The target is a macro domain-containing protein.

Target sequence: MIKIIEGNLLDATEDIIGHQVNCKGMMGSGLALQIKNRYPHVFAGYGLRCLEGKYATGLLGECQIISCDMKSVANLFGQHGFGRDKQHTNLLALEVALYKLRDYSKSKKLTVALPFKMGSDRGGADWNEVYKMIDEVFEDYEVTLYKFN

Starting minibinder: QDKHGEEVLDELRAAKEAGDEEGAQRLTEQFGEKWSEVDDETEAAEDEGASDDEAERFDEELFAEKMAELMAEIRAAR

A model of the two together, with the target as the first chain:
Amino acid sequence: MIKIIEGNLLDATEDIIGHQVNCKGMMGSGLALQIKNRYPHVFAGYGLRCLEGKYATGLLGECQIISCDMKSVANLFGQHGFGRDKQHTNLLALEVALYKLRDYSKSKKLTVALPFKMGSDRGGADWNEVYKMIDEVFEDYEVTLYKFN
Amino acid sequence: QDKHGEEVLDELRAAKEAGDEEGAQRLTEQFGEKWSEVDDETEAAEDEGASDDEAERFDEELFAEKMAELMAEIRAAR
């Protein structure tokens, strides 16, 4: 069940902040850069996971959850590369990662915040498709989308 | 072929297996610093309109350089 709030995701009161990440270990712009700056340990752990992925399969579709203080950040491996030249969001991979996040959060009774237009603005996917995906995955568990103007 | 990336992972694994939490944290921080240098350089290339293929090649070359630097620092500390 989706709830929408206007506000900065980084100020969210939810237990887990999720965001889509690439498999190349880059958090160079947008929300990802803000997360890197706020949670440098999350960036380091993300980079190490990507390094492991270079030597083992199975990075796309993973959900990496890293705890920092009283908050956790979920890195959703929904795209392989990055760029503005084409759609980089892999909808199947994002869906698998979201199910892992929902299973984890429901099992531990943790609240979840995601960015509005995740996978769409920088990943190039159709937001209507991603919204339906989130609504489906979180049908039985609340998720809050943060819309930042 | 980038063997230094595997060596960094082996060092982290060894620290964790030994229960050396401070060593594991130090290795993670050192990796994060080197990887941040790669990330900063790739951001500049992306802002210049680099394609996915070009950014990917840039990432691989800079990554190998930074991992070699990290391994040299780890070995020197021993």

All structures and binding effects described here are computed predictions rather than measurements.

## Step 1: F63->V

Should the binder carry F63->V, its affinity is predicted to fall. F63, on helix 3, rests against target L51, and with valine the model finds no reliable binding arrangement. A short, branched side chain may be unable to reach the target from here. F63 stays.

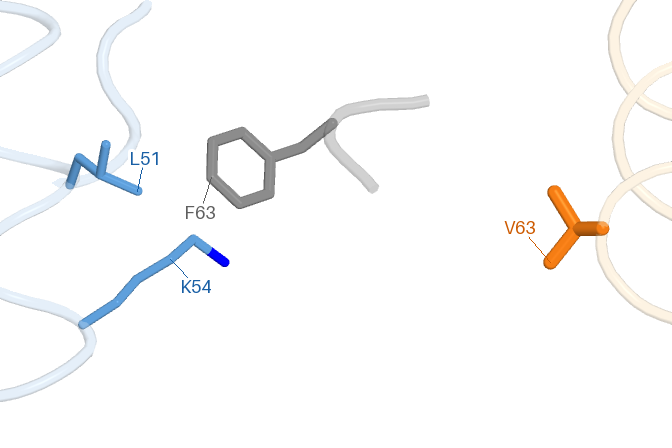
F63->V overlaid on the earlier pose near target L51 and K54, with the old side chain gray, the new one orange and target residues blue. These views use one predicted model apiece and draw its polar contacts as dashes; the text counts only contacts that most of the models share.

## Step 2: E46->D

If E46->D is introduced, binding is expected to weaken. E46, on helix 2, lies against target F82, while the aspartate variant cannot be placed with confidence. The charge is unchanged, so the missing methylene is the likely problem. The mutation is dropped.

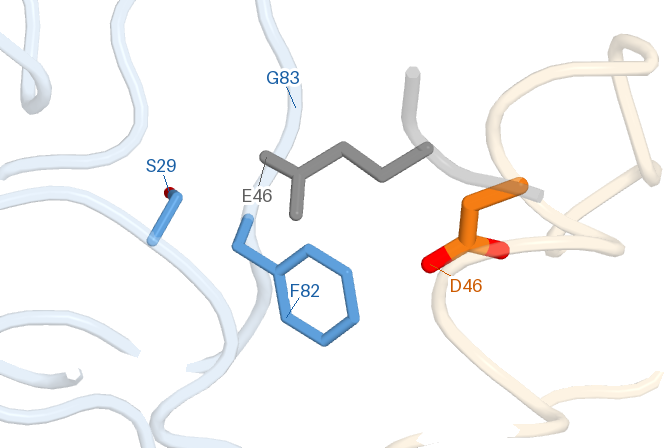
E46->D with target S29, F82 and G83.

## Step 3: W35->Y/E43->L/E46->L

Were the binder to take on W35->Y/E43->L/E46->L, the predicted result would be a large loss of binding. On helix 2, W35 hydrogen-bonds to the backbone of target G25 and touches M26 and F43, while binder E43 and E46 meet target G28 and F82 respectively. The variant has no dependable pose and is discarded. Losing the indole may matter, but no single mutation can be blamed.

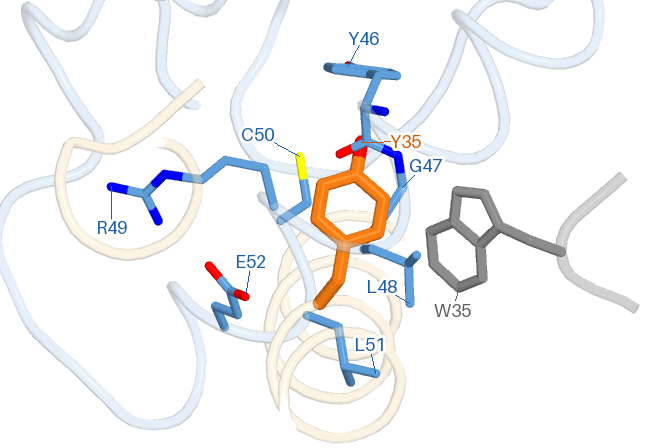
W35->Y overlaid on the earlier pose, near target G47, L48 and L51.

## Step 4: E43->K

Here's the takeaway for E43->K: predicted binding holds steady. Glutamate sits against target G28, whereas lysine only grazes G28 and S29. Target Y55 loses binder D2, E6 and L9 but picks up W35. The charge at position 43 seems to matter little in this design, and the mutation is not kept.

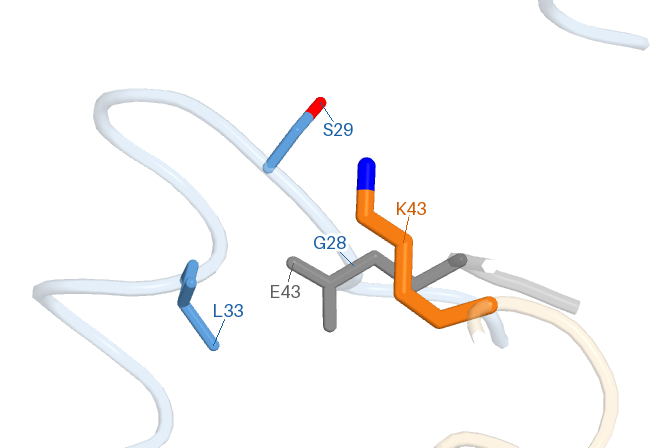
E43->K with target G28, S29 and L33.

## Step 5: F31->Y

Should the binder carry F31->Y, its modelled affinity will fall sharply. F31, on helix 2, lies across target G47, L48 and L51, and no convincing complex emerges with tyrosine. This nonpolar helical surface probably offers the added hydroxyl neither room nor a hydrogen-bond partner. F31 stays.

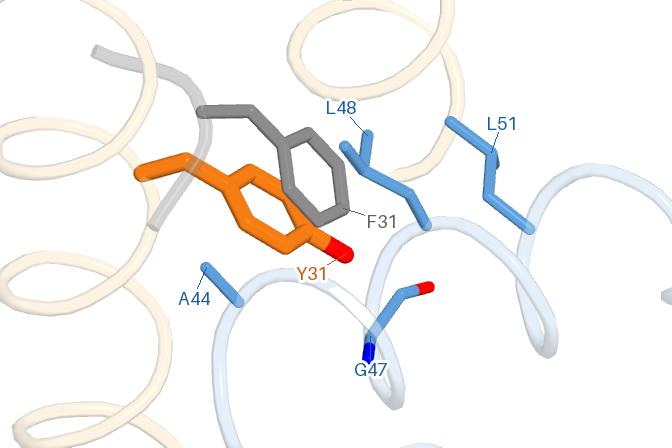
F31->Y with target A44, G47, L48 and L51.

## Step 6: W35->Q/S36->Y/D52->W

If W35->Q/S36->Y/D52->W is introduced, binding is predicted to weaken greatly. The set replaces the binder's indole, a serine that hydrogen-bonds to target K36, and a helix 3 aspartate skimming the target loop around F82. With the variant's placement uncertain, lost contacts cannot be told apart from added bulk. The set is dropped.

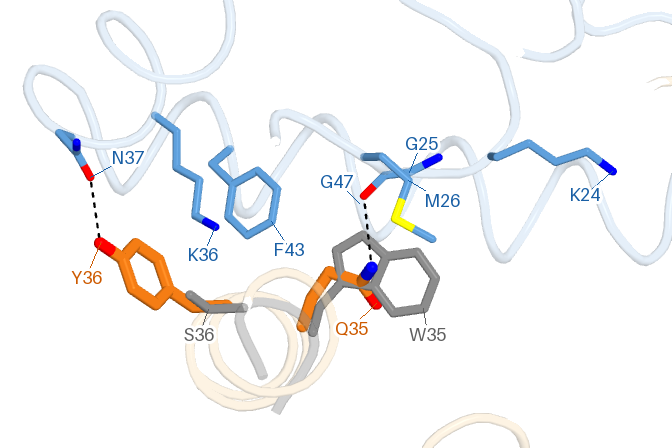
W35->Q/S36->Y with target G25, M26, K36 and F43.

## Step 7: F31->P/E43->L/E56->M

Were the binder to take on F31->P/E43->L/E56->M, expect a large loss of binding. It gives up the F31 ring and the charge that pairs E56, on helix 3, with target K24. Proline may also distort helix 2, though there is no trustworthy pose and the effects are not separable. The starting binder remains the best design so far.

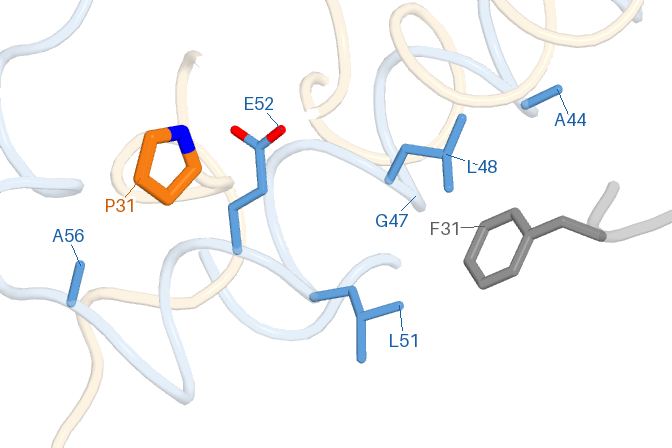
F31->P overlaid on the earlier pose, near target A44, G47, L48 and L51.

## Step 8: S36->L

The takeaway for S36->L is that computed binding deteriorates. Leucine cannot make serine's hydrogen bond from helix 2 to target K36, and the model no longer settles on a pose. A small polar residue probably suits the neighboring lysine better, and S36 stays.

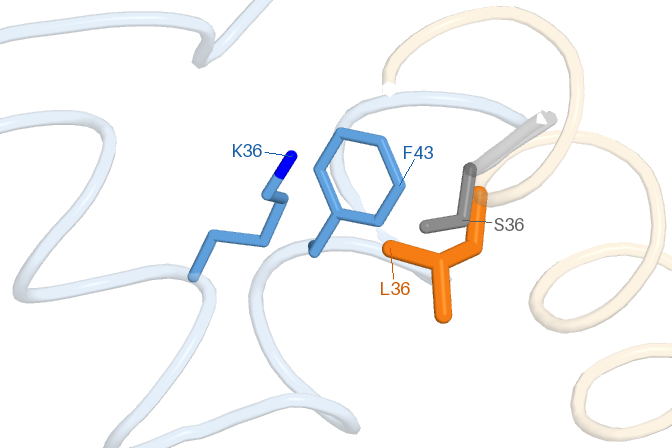
S36->L with target K36 and F43.

## Step 9: D59->M

Should the binder carry D59->M, its affinity is predicted to rise substantially. D59, on helix 3, touches only target M26, but methionine reaches K24 and F82 as well. A flexible hydrophobic chain plausibly fills this largely nonpolar patch without the cost of burying a carboxylate. Salt bridges also appear from binder E43 to target R84 and R122, and from binder E46 to R122. This becomes the best design so far.

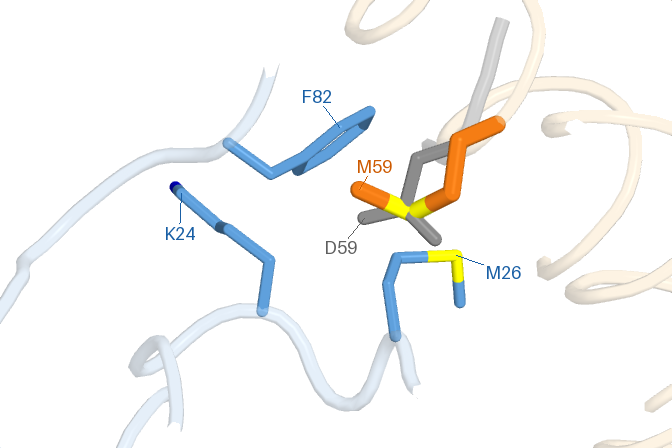
D59->M with target K24, M26 and F82.

## Step 10: F63->K

If F63->K is introduced, modelled binding improves. Phenylalanine leans on target L51 and K54, whereas lysine hydrogen-bonds to the backbone of target K24. Binder V38 replaces T42 against target M26, and both salt bridges to target R122 disappear. Unlike the valine in step 1, lysine has the length and polar tip to trade the ring's packing for another contact, which may explain the difference. K63 is carried forward.

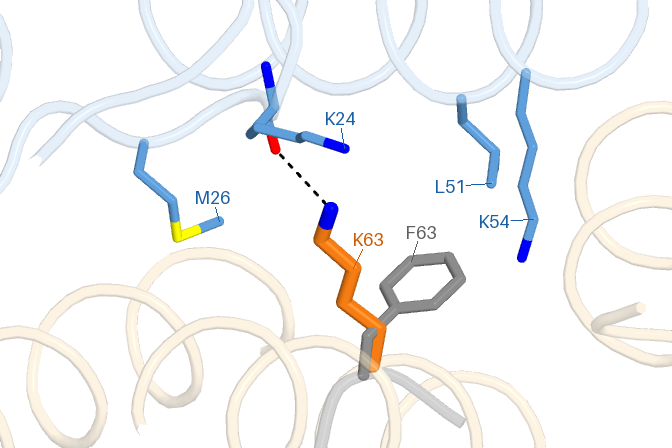
F63->K with target K24, M26, L51 and K54.

## Step 11: D39->N/E43->Q/E61->R

Were the binder to take on D39->N/E43->Q/E61->R, the predicted result would be better binding. D39, on helix 2, forms a salt bridge with target K36 and hydrogen-bonds to the backbone of M27 and G28. N39 loses that bridge and bonds to the backbone of target G25 and M27. Binder Q43 gives up the salt bridge to target R84, stays against G28 and adds M26. Position 61, on helix 3, has no stable target contact either way.

Amides both donate and accept hydrogen bonds, which may suit this loop's exposed backbone, but the gain belongs to the set as a whole. All three mutations are kept.

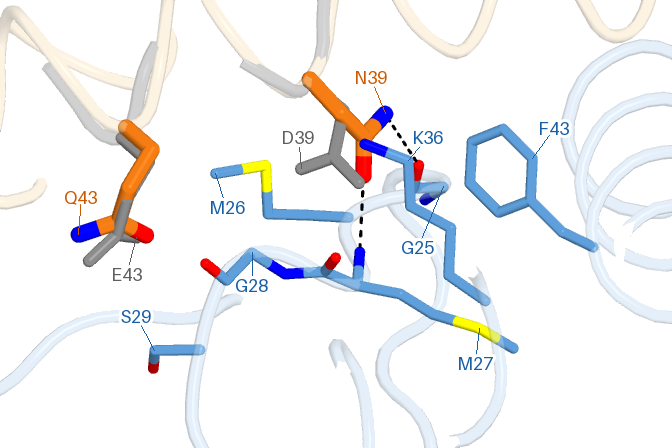
D39->N/E43->Q with target G25, M26, M27, G28 and K36.

## Step 12: M59->F

Here's the takeaway for M59->F: predicted binding is about the same. The ring meets target K24, G25, M26 and F82 just as methionine does, suggesting that either hydrophobe can fill the patch. Elsewhere, binder F31 gains target L51, while D2, E6 and L9 lose target Y55. M59 stays.

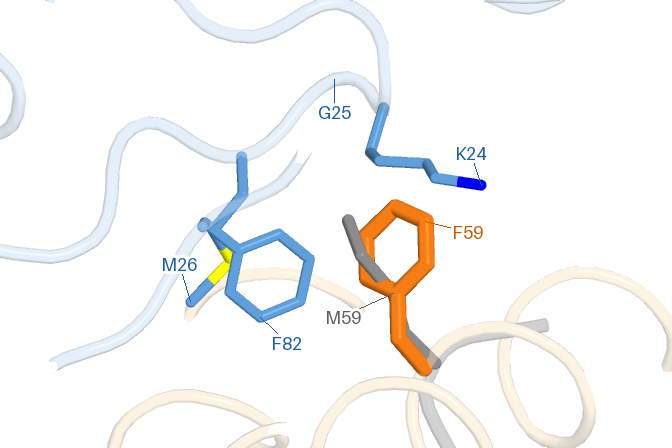
M59->F with target K24, G25, M26 and F82.

## Step 13: T28->W/T42->M/E60->Y

Should the binder carry T28->W/T42->M/E60->Y, its affinity is expected to fall. On helix 2, T28 hardly reaches the target, while W28 hydrogen-bonds to target H41 and covers A44, G45 and L48. However, M42 only brushes target M26, where threonine sits against both M26 and F82. On helix 3, Y60 exchanges a salt bridge with target K54 for a hydrogen bond to K24. Contacts with target Y55 also go. The losses may outweigh the new packing, and the set is dropped.

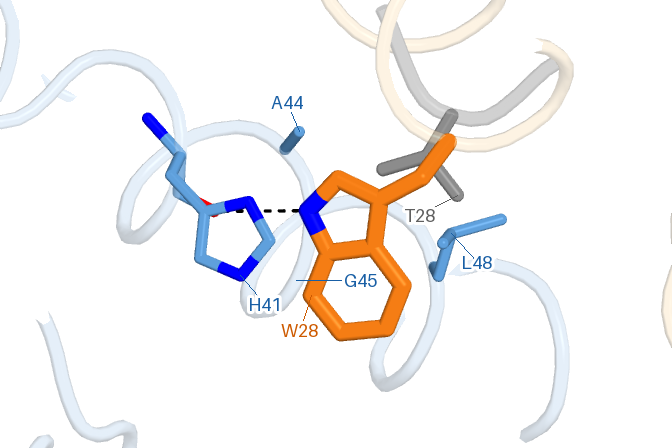
T28->W with target H41, A44, G45 and L48.

## Step 14: Q25->K

If Q25->K is introduced, computed binding stays about the same. Q25, on helix 2, only skims target H41, and lysine finds no lasting partner. The position appears peripheral, and the mutation is not kept.

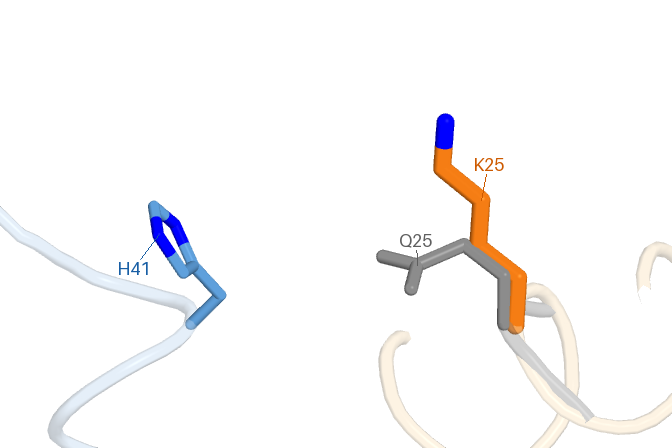
Q25->K with target H41.

## Step 15: E6->A

Were the binder to take on E6->A, the model predicts essentially no change in binding. Alanine loses the glutamate's contact from helix 1 to target Y55, while binder F31 gains target L51. That E6 contact looks dispensable, but the best design so far is unchanged.

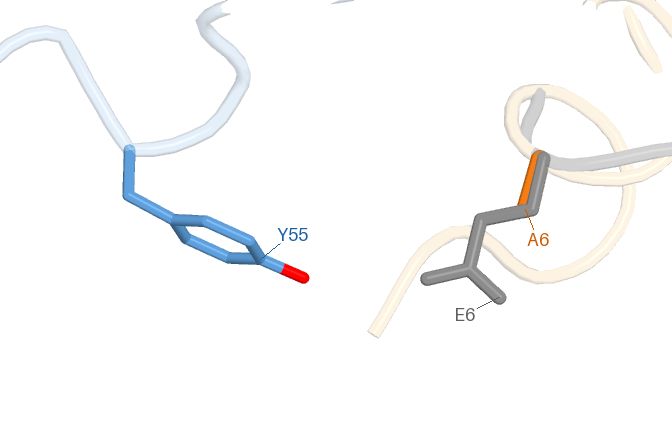
E6->A with target Y55.

## Step 16: E46->I

The takeaway for E46->I is that predicted binding holds steady. Isoleucine still rests on target F82, although the hydrogen bond from the binder's backbone to target R84 is lost. Alongside step 2, made on an earlier design, this suggests that reaching F82 with nonpolar atoms matters more than charge. E46 stays.

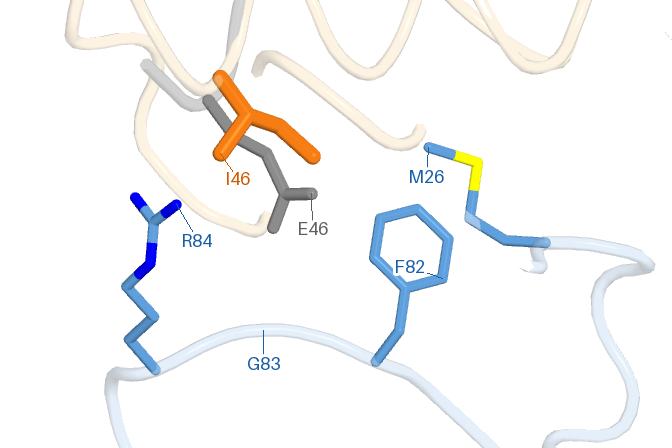
E46->I with target M26, F82, G83 and R84.

## The final design and what the predictions favor

The best design overall comes from step 11. It carries D39->N/E43->Q/D59->M/E61->R/F63->K and is predicted to bind far better than the starting binder.

Final sequence: QDKHGEEVLDELRAAKEAGDEEGAQRLTEQFGEKWSEVNDETQAAEDEGASDDEAERFMERLKAEKMAELMAEIRAAR

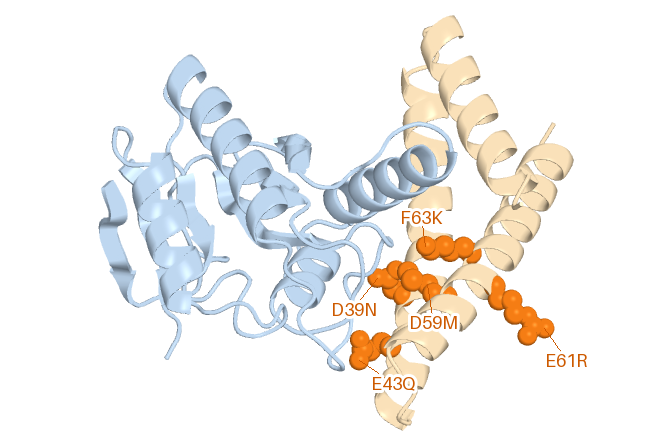
The final complex, with the target pale blue, the binder pale orange and the side chains that differ from the start as orange spheres.

The predictions favor a sizable hydrophobe, methionine or phenylalanine, at binder position 59 against target K24, M26 and F82. Around it, they favor side chains that hydrogen-bond to the target loop's backbone: lysine at 63 and, on the evidence of combined mutations only, tryptophan at 35 and asparagine at 39. Binder position 31 prefers phenylalanine against the target helix at G47 and L48, position 36 a small polar residue beside target K36, and position 46 enough aliphatic surface to meet target F82. Positions 6, 25 and 43 tolerate the single mutations tried.

In the binder, the predictions argue against a hydroxyl on the ring at 31, leucine at 36, aspartate at 46 or 59, and valine at 63. They also suggest caution about adding bulk at the rim while giving up existing contacts with target M26, F82 and K54.